Side-chain replacements in a minibinder against a Pseudooceanicola GIY-YIG nuclease family protein

The surface covered by the binder had two parts: a helical stretch with an adjoining loop, where nonpolar side chains lay among arginines, and a patch around a leucine near the C-terminus. The target was a GIY-YIG nuclease family protein from Pseudooceanicola, possibly one domain of it, and the binder was a 93-residue minibinder that met it with two helices. All structures and binding effects described here came from computation, and none was measured.

Target sequence: MTDMIDFPLDTKADGTLAHAGTSLRFTLLDSLDQLPDHGGLYVLLGSDPEGLKPLAFGATHSLSRLTRGSDFAAALREGFYAVGIAPAPHGAGAQEIVRALGRRHRAPINTRQEALRAIEAAQLPAEVPLAAE

Starting binder sequence: DEGLSPEERRKKERRRLRRKILKVRRQIRQAKISIEIVEEAREVQTKEHAKKSPGAGRTMYAIANIVLKAVKENLPDLQAEHRELMAQYEALG

Predicted structure:
């Protein structure tokens, strides 16, 4: 039996309700060797006595390269237990879905990374000139 | 782009390269931070998992080493990309 985990999607940013019953299903992998060499969505999961908890949601063009990404390093620090994968949706919806899942399920790595990117974006152009200019 | 002067094309390309350079510099910083994070997590998580069983500790250690290898192997590729982008940027200066 292949193990699966479902995550409900959130309401829209303007407060209107999302479609009822909308969930995204991830297939849990038994080992990192099972990460395929195609794109998709992923969830990095931790474990506690009450069950599996999402640490990070993301999208990538290559799931087999996931282990070299910063999400995985952060997940190890947060108590990584398992990885789940899902097909990427059609069109430009993948990042919106990832963002909604991270917010709804309070994934700590997604929250921390958004905060860090906002701080970095505010500082980089003024702080670090290109030395070779 | 046919609608731009040579000088306008040069400035547009320099801005494009600048954005790529800043992005790859961030990726290099993140990779170095990730190495430190994984090395620390390996120590901490191996100990925590070993409390459940010695096999769980060994499994966590192995997983952390797979991740560490992947990050360390990617870092030289990022540094090479950075050098190439800088050379292109300087050639347009």
């Amino acid at each position: 039996m292949t193990d699966m985990i479902d995550f409900p999607l959130d309401t829209k940013a303007d407060g209107t309700l999302a479609h009822a019953g909308t969930s995204l299903r991830f297939t849990l992998l038994d080992s990192l060797d099972q990460l395929p060499d195609h794109g998709g969505l992923y969830v990095l999961l931790g474990s506690d006595p009450e069950g599996l908890k999402p640490l990070a949601f993301g999208a990538t063009h290559s799931l087999s390269r996931l282990t070299r990404g910063s999400d995985f390093a952060a997940a190890l620090r947060e108590g990584f237990y398992a990885v789940g994968i899902a097909p990427a949706p059609h069109g430009a919806g993948a990042q919106e879905i990832v963002r909604a899942l991270g917010r709804r399920h309070r994934a700590p790595i997604n929250t921390r990374q958004e905060a860090l990117r906002a701080i970095e974006a505010a500082q980089l152009p003024a702080e670090v000139p290109l030395a070779a200019e | 782009d046919e609608g731009l002067s040579p000088e306008e094309r040069r400035k547009k390309e320099r801005r494009r390269l600048r954005r790529k350079i800043l992005k790859v510099r961030r990726q290099i910083r993140q990779a170095k931070i990730s190495i430190e994070i994984v090395e620390e997590a390996r120590e901490v998580q191996t100990k925590e998992h070993a409390k459940k069983s010695p096999g769980a500790g060994r499994t966590m250690y192995a997983i952390a080493n797979i991740v560490l290898k992947a990050v360390k192997e990617n870092l030289p590729d990022l540094q090479a990309e950075h050098r190439e982008l800088m050379a292109q940027y300087e050639a347009l200066g």

At the outset, the binder's first helix laid Ile37, Val38 and Ala41 across target Ala73, Leu76 and Arg77. Its second helix ran past target Thr67, Arg68, Phe72, Leu76 and Phe80, while binder Arg18, Ile21, Leu22 and Tyr89 gathered around target Leu130. Each variant was built on and compared with the template, the best design up to that point. All replacements were in the binder.

R29N+N74E changed Arg29, which had no lasting target contact, and Asn74, which lay against target Arg68 and hydrogen-bonded to it. Computed binding went down sharply, and the pair was dropped. Asn29 stayed free, while Glu74 formed salt bridges with target Arg65 and Arg68. Binder Ala70, however, came away from target Thr67 and Arg68, so the new charge pairing may have come at the expense of close packing.

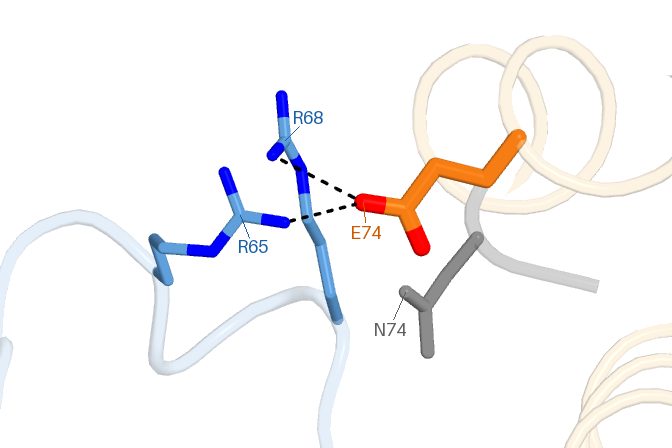
N74E beside target Arg65 and Arg68, with the old side chain in gray, the new one in orange and target residues in blue. In every panel, a dashed line is a polar contact in that particular model; the discussion ignores those that don't recur across predictions.

R26K+E90Q replaced Arg26 of the first helix, salt-bridged to target Glu120, and Glu90 of the second, which had no regular partner on the target. The variant ranked far lower and was discarded. It could not be placed reliably on the target, leaving no contacts to explain the loss or to separate the two replacements.

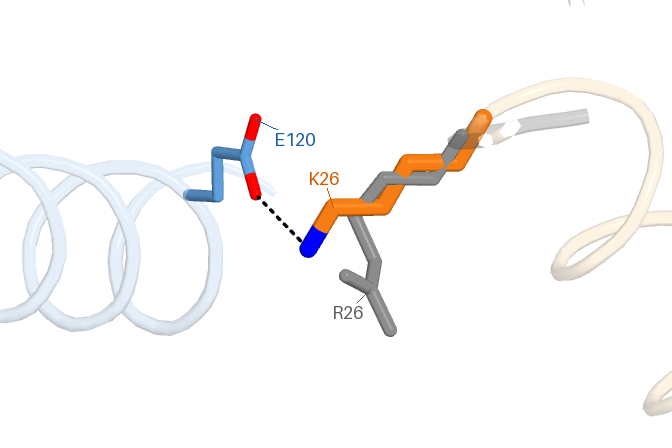
R26K with target Glu120.

A41S added a hydroxyl to a first-helix alanine resting on target Leu76 and Arg77. This was computed to be unfavorable, so alanine stayed. Ser41 kept only Leu76, and binder Gln45 moved its backbone hydrogen bond from target Arg77 to Leu76. Binder Ile63 and Val67 also lost their packing on target Phe80 and Leu76, respectively. A polar group probably fitted poorly in this close, largely nonpolar spot.

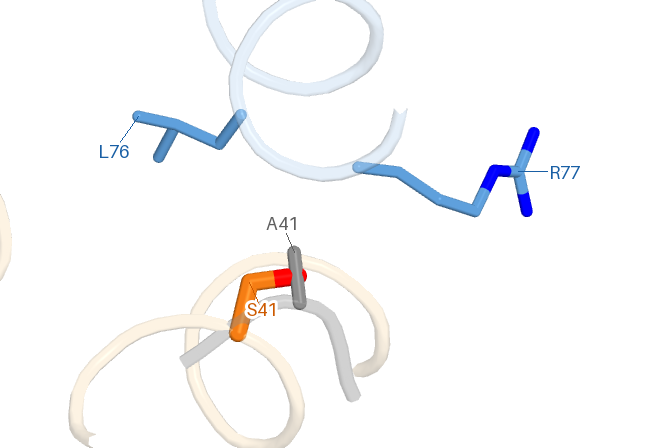
A41S with target Leu76 and Arg77.

R29N alone revisited the first-helix arginine that had no lasting hold on the target. Computed binding was essentially unchanged, and the template stood. Asn29 found no partner either. This pointed to N74E, by itself or in combination, as the source of the earlier loss, despite its salt bridges.

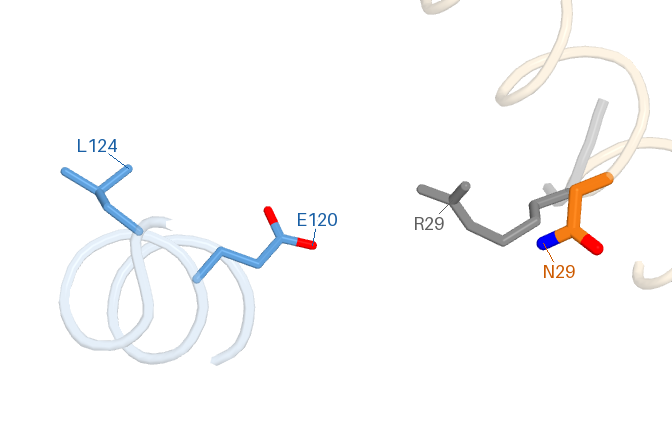
R29N with target Glu120 and Leu124.

N74H+E90Y altered two second-helix residues, the asparagine bonded to target Arg68 and the unengaged Glu90. The variant was predicted to bind better and became the template. His74 lay against Arg68 without the hydrogen bond, Tyr90 grazed target Leu130, Ala131 and Ala132, and binder Arg25 gained a salt bridge to target Glu133. Rings offer broad surfaces that could have helped at either site, but neither replacement could be credited alone.

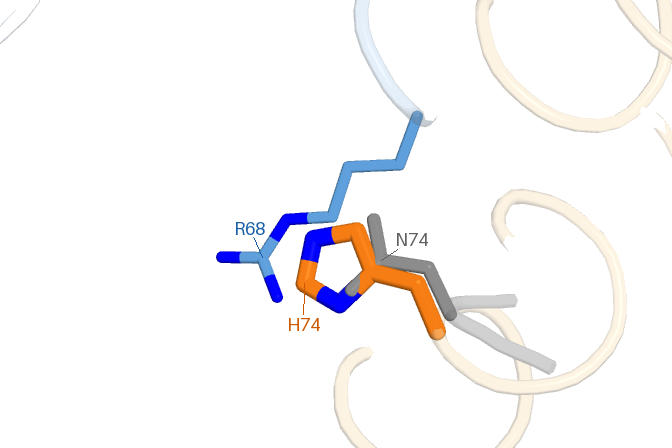
N74H with target Arg68.

I21V+V38L shortened Ile21, which touched target Leu130, and lengthened Val38, which sat on target Ala73 and Leu76. The combination was computed to be strongly unfavorable and was set aside. No dependable binding geometry emerged. Both replacements preserved nonpolar character, so shape presumably mattered, whether through a gap at position 21, crowding at 38, or both.

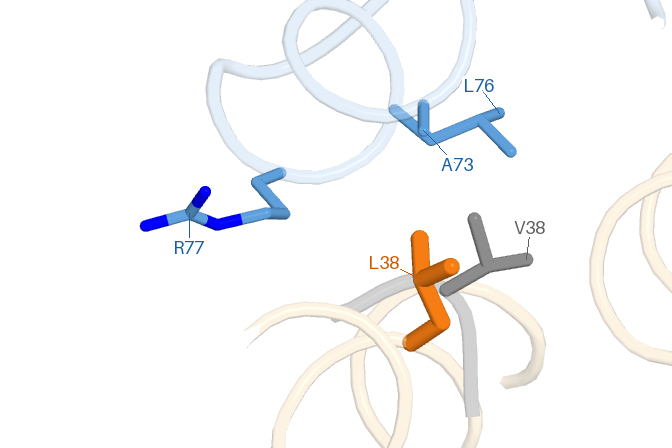
V38L with target Ala73, Leu76 and Arg77.

R26K+Y89M changed Arg26, which in this template no longer held a target partner, and Tyr89, a second-helix contact of target Leu130. It ranked about level with the template and was not adopted. Lys26 paired with target Glu120 and Met89 still covered Leu130, while binder Arg25 lost its bridge to target Glu133. Methionine apparently supplied adequate nonpolar surface, and lysine was tolerated in this setting, although offsetting effects remained possible.

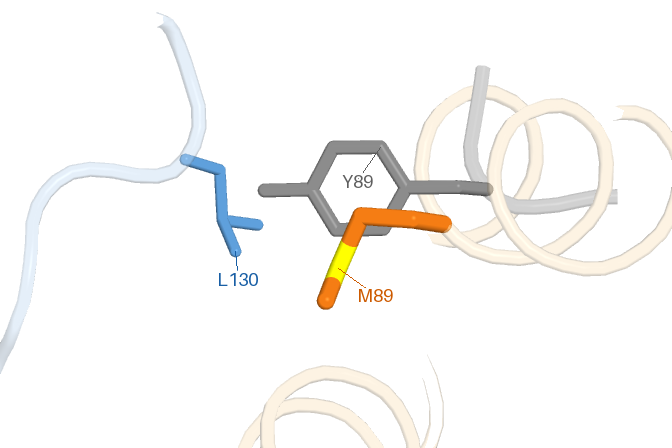
Y89M with target Leu130.

L22H+V71A replaced Leu22, against target Leu130, and Val71, against target Arg68. Computed binding fell steeply, and neither was kept. The binder's position became too uncertain for contacts to be read. A more polar ring at one patch and a smaller side chain at the other could each have weakened nonpolar packing.

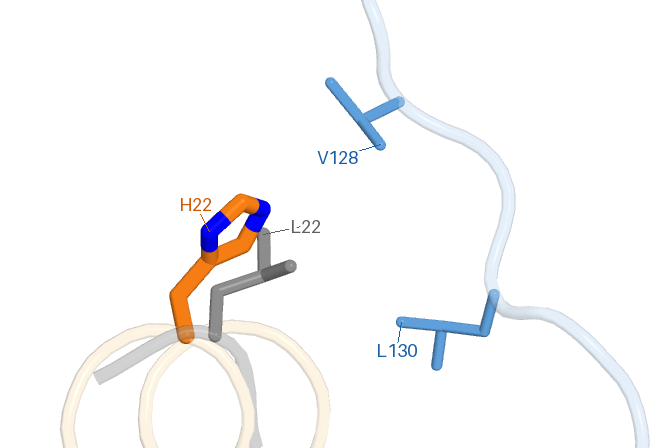
L22H with target Val128 and Leu130, shown with the variant laid onto the template's pose.

I37V removed a methyl group from the first-helix residue lying across target Ala73 and Arg77. The ranking hardly moved, and isoleucine was retained. Val37 reached the same target residues, suggesting that the shorter branched side chain already provided the useful surface.

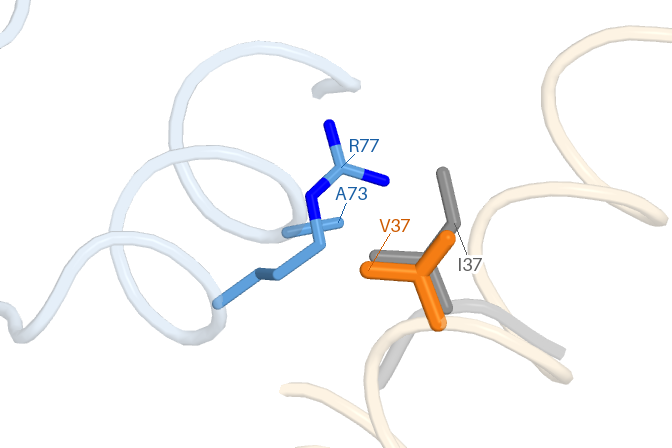
I37V with target Ala73 and Arg77.

V38A trimmed the neighboring valine, seated on target Ala73 and Leu76. This variant was predicted to bind worse and was not carried forward. Ala38 only brushed Leu76, and the binder shifted, taking its Ala41 off target Leu76 and its Val67 off target Thr67. New contacts with target Ser70 and Tyr81 did not compensate. Valine's bulk seemed to help seat the helix.

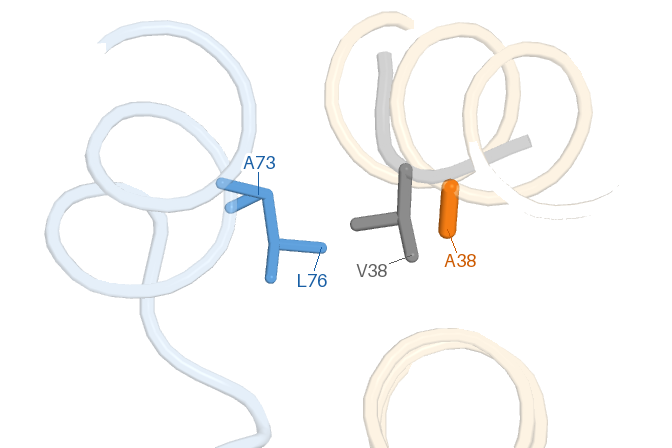
V38A with target Ala73 and Leu76.

I37W+H74Q changed the isoleucine over target Ala73 and Arg77 together with the histidine on target Arg68. It ranked much lower, leaving the template as it was. Trp37 spread further, adding target Ala74 and Arg112, and binder Glu40 gained a salt bridge to target Arg77. Yet Gln74 held no contact, binder Ala70 left target Thr67 and Arg68, and binder Val67 left target Leu76. Either the large indole or the loss of histidine may have loosened the second helix.

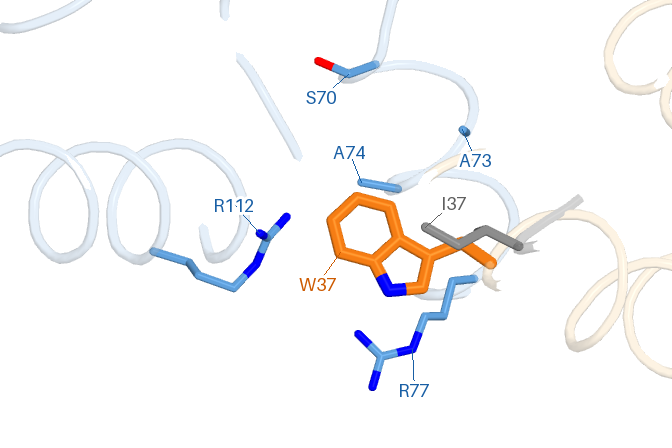
I37W with target Ser70, Ala73, Ala74, Arg77 and Arg112.

H49Y enlarged a first-helix residue that made only glancing contact with target Phe80. Computed binding stayed about the same, so histidine remained. Tyr49 hydrogen-bonded to the backbone of target Gly79 and Phe80, and binder His74 gained a hydrogen bond to target Arg68. Such bonds may have done little more than replace bonds to water.

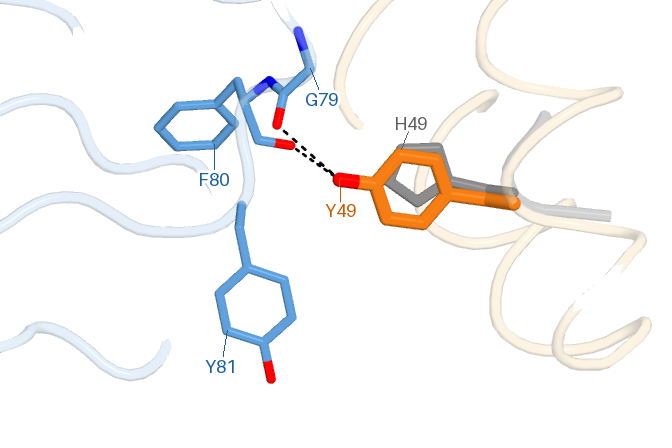
H49Y with target Gly79, Phe80 and Tyr81.

A41K+Q45N replaced Ala41, close against target Leu76 and Arg77, and Gln45, then in light contact with those residues and target Gly79. The variant was predicted to bind far worse and was dropped. Its placement on the target was unreliable. A long, positive lysine beside Arg77 was a plausible cause, consistent with the poor result for serine there, but the shorter reach of Asn45 could also have contributed.

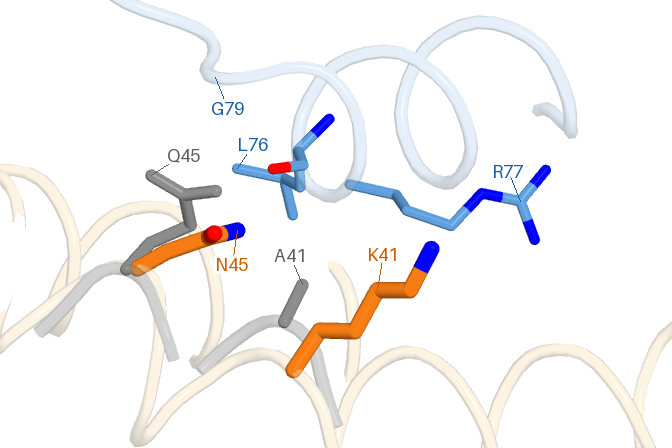
A41K and Q45N with target Leu76, Arg77 and Gly79, shown with the variant laid onto the template's pose.

V71D put a carboxylate in place of the second-helix valine leaning on target Arg68. Computed binding dropped heavily, and valine was kept. No trustworthy complex was obtained. Although aspartate can pair with arginine, this position probably needed nonpolar bulk, and burying a charge would have been costly. That reading also fitted the earlier variant containing V71A.

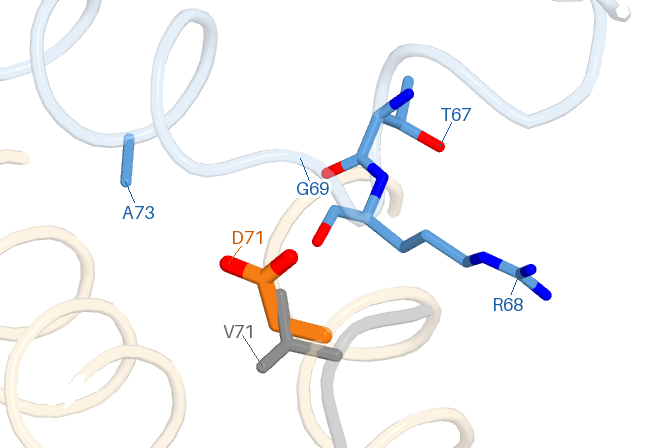
V71D with target Thr67, Arg68, Gly69 and Ala73, shown with the variant laid onto the template's pose.

M60F exchanged a second-helix methionine that only skimmed target Leu76 and Phe80. The replacement was computed to be favorable and entered the template. Phe60 settled against Leu76 and binder Gln45 against target Gly79, though binder Arg25 lost its bridge to target Glu133. The rigid ring likely filled space beside the leucine that the flexible methionine had covered loosely.

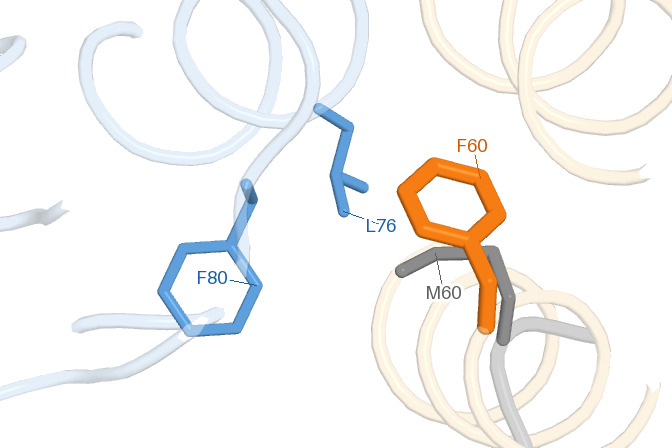
M60F with target Leu76 and Phe80.

S34D changed a first-helix serine lying just within reach of target Ser70 and Ala73. Computed binding went up, and the variant became the template. Asp34 hydrogen-bonded to Ser70 and fitted against both residues. Its slightly longer side chain probably brought an acceptor to a suitable donor while also closing a gap.

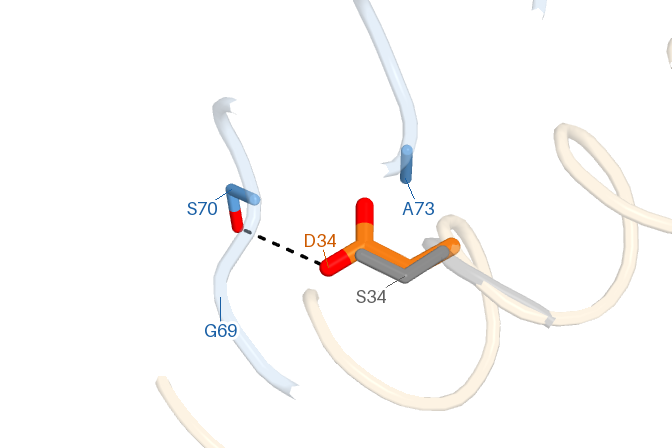
S34D with target Gly69, Ser70 and Ala73.

The best design overall carried S34D+M60F+N74H+E90Y. It ranked far higher than the starting binder, and its interface was predicted with confidence.

Final binder sequence: DEGLSPEERRKKERRRLRRKILKVRRQIRQAKIDIEIVEEAREVQTKEHAKKSPGAGRTFYAIANIVLKAVKEHLPDLQAEHRELMAQYYALG

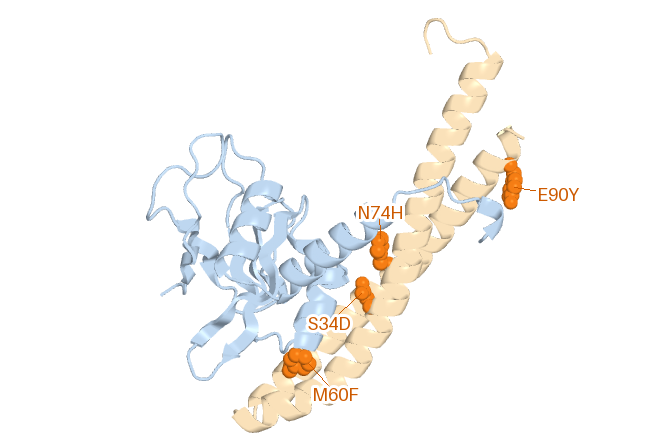
The whole final complex, with the target in pale blue, the binder in pale orange and side chains that differ from the start as orange spheres.

The predictions favored close nonpolar packing along the target helix bearing Ala73, Leu76 and Arg77. This called for a modest branched side chain at binder position 37, valine at 38, a small alanine at 41 and phenylalanine at 60, with aspartate at 34 bonding to target Ser70. Binder Ile63, Ile66 and Val67, never varied, extended the packing over target Leu32, Thr67, Phe72 and Phe80. Target Arg68 was best served by snug cover from binder Ala70, Val71 and His74. Target Leu130 was enclosed by binder Arg18, Ile21, Leu22 and Tyr89, with methionine apparently tolerated at 89, and binder Arg18 and Arg25 formed flanking salt bridges to target Glu127 and Glu133.

The predictions argued against shrinking position 38, adding polarity at 41, and placing acids at 71 or, probably, 74 merely because a target arginine was near. Tryptophan at 37, leucine at 38, lysine at 41 and the replacements at 21 and 22 were suspect, but appeared only in pairs. Extra hydrogen bonds and salt bridges did not reliably raise computed binding, and the variants that ranked higher added contact while leaving the existing packing intact.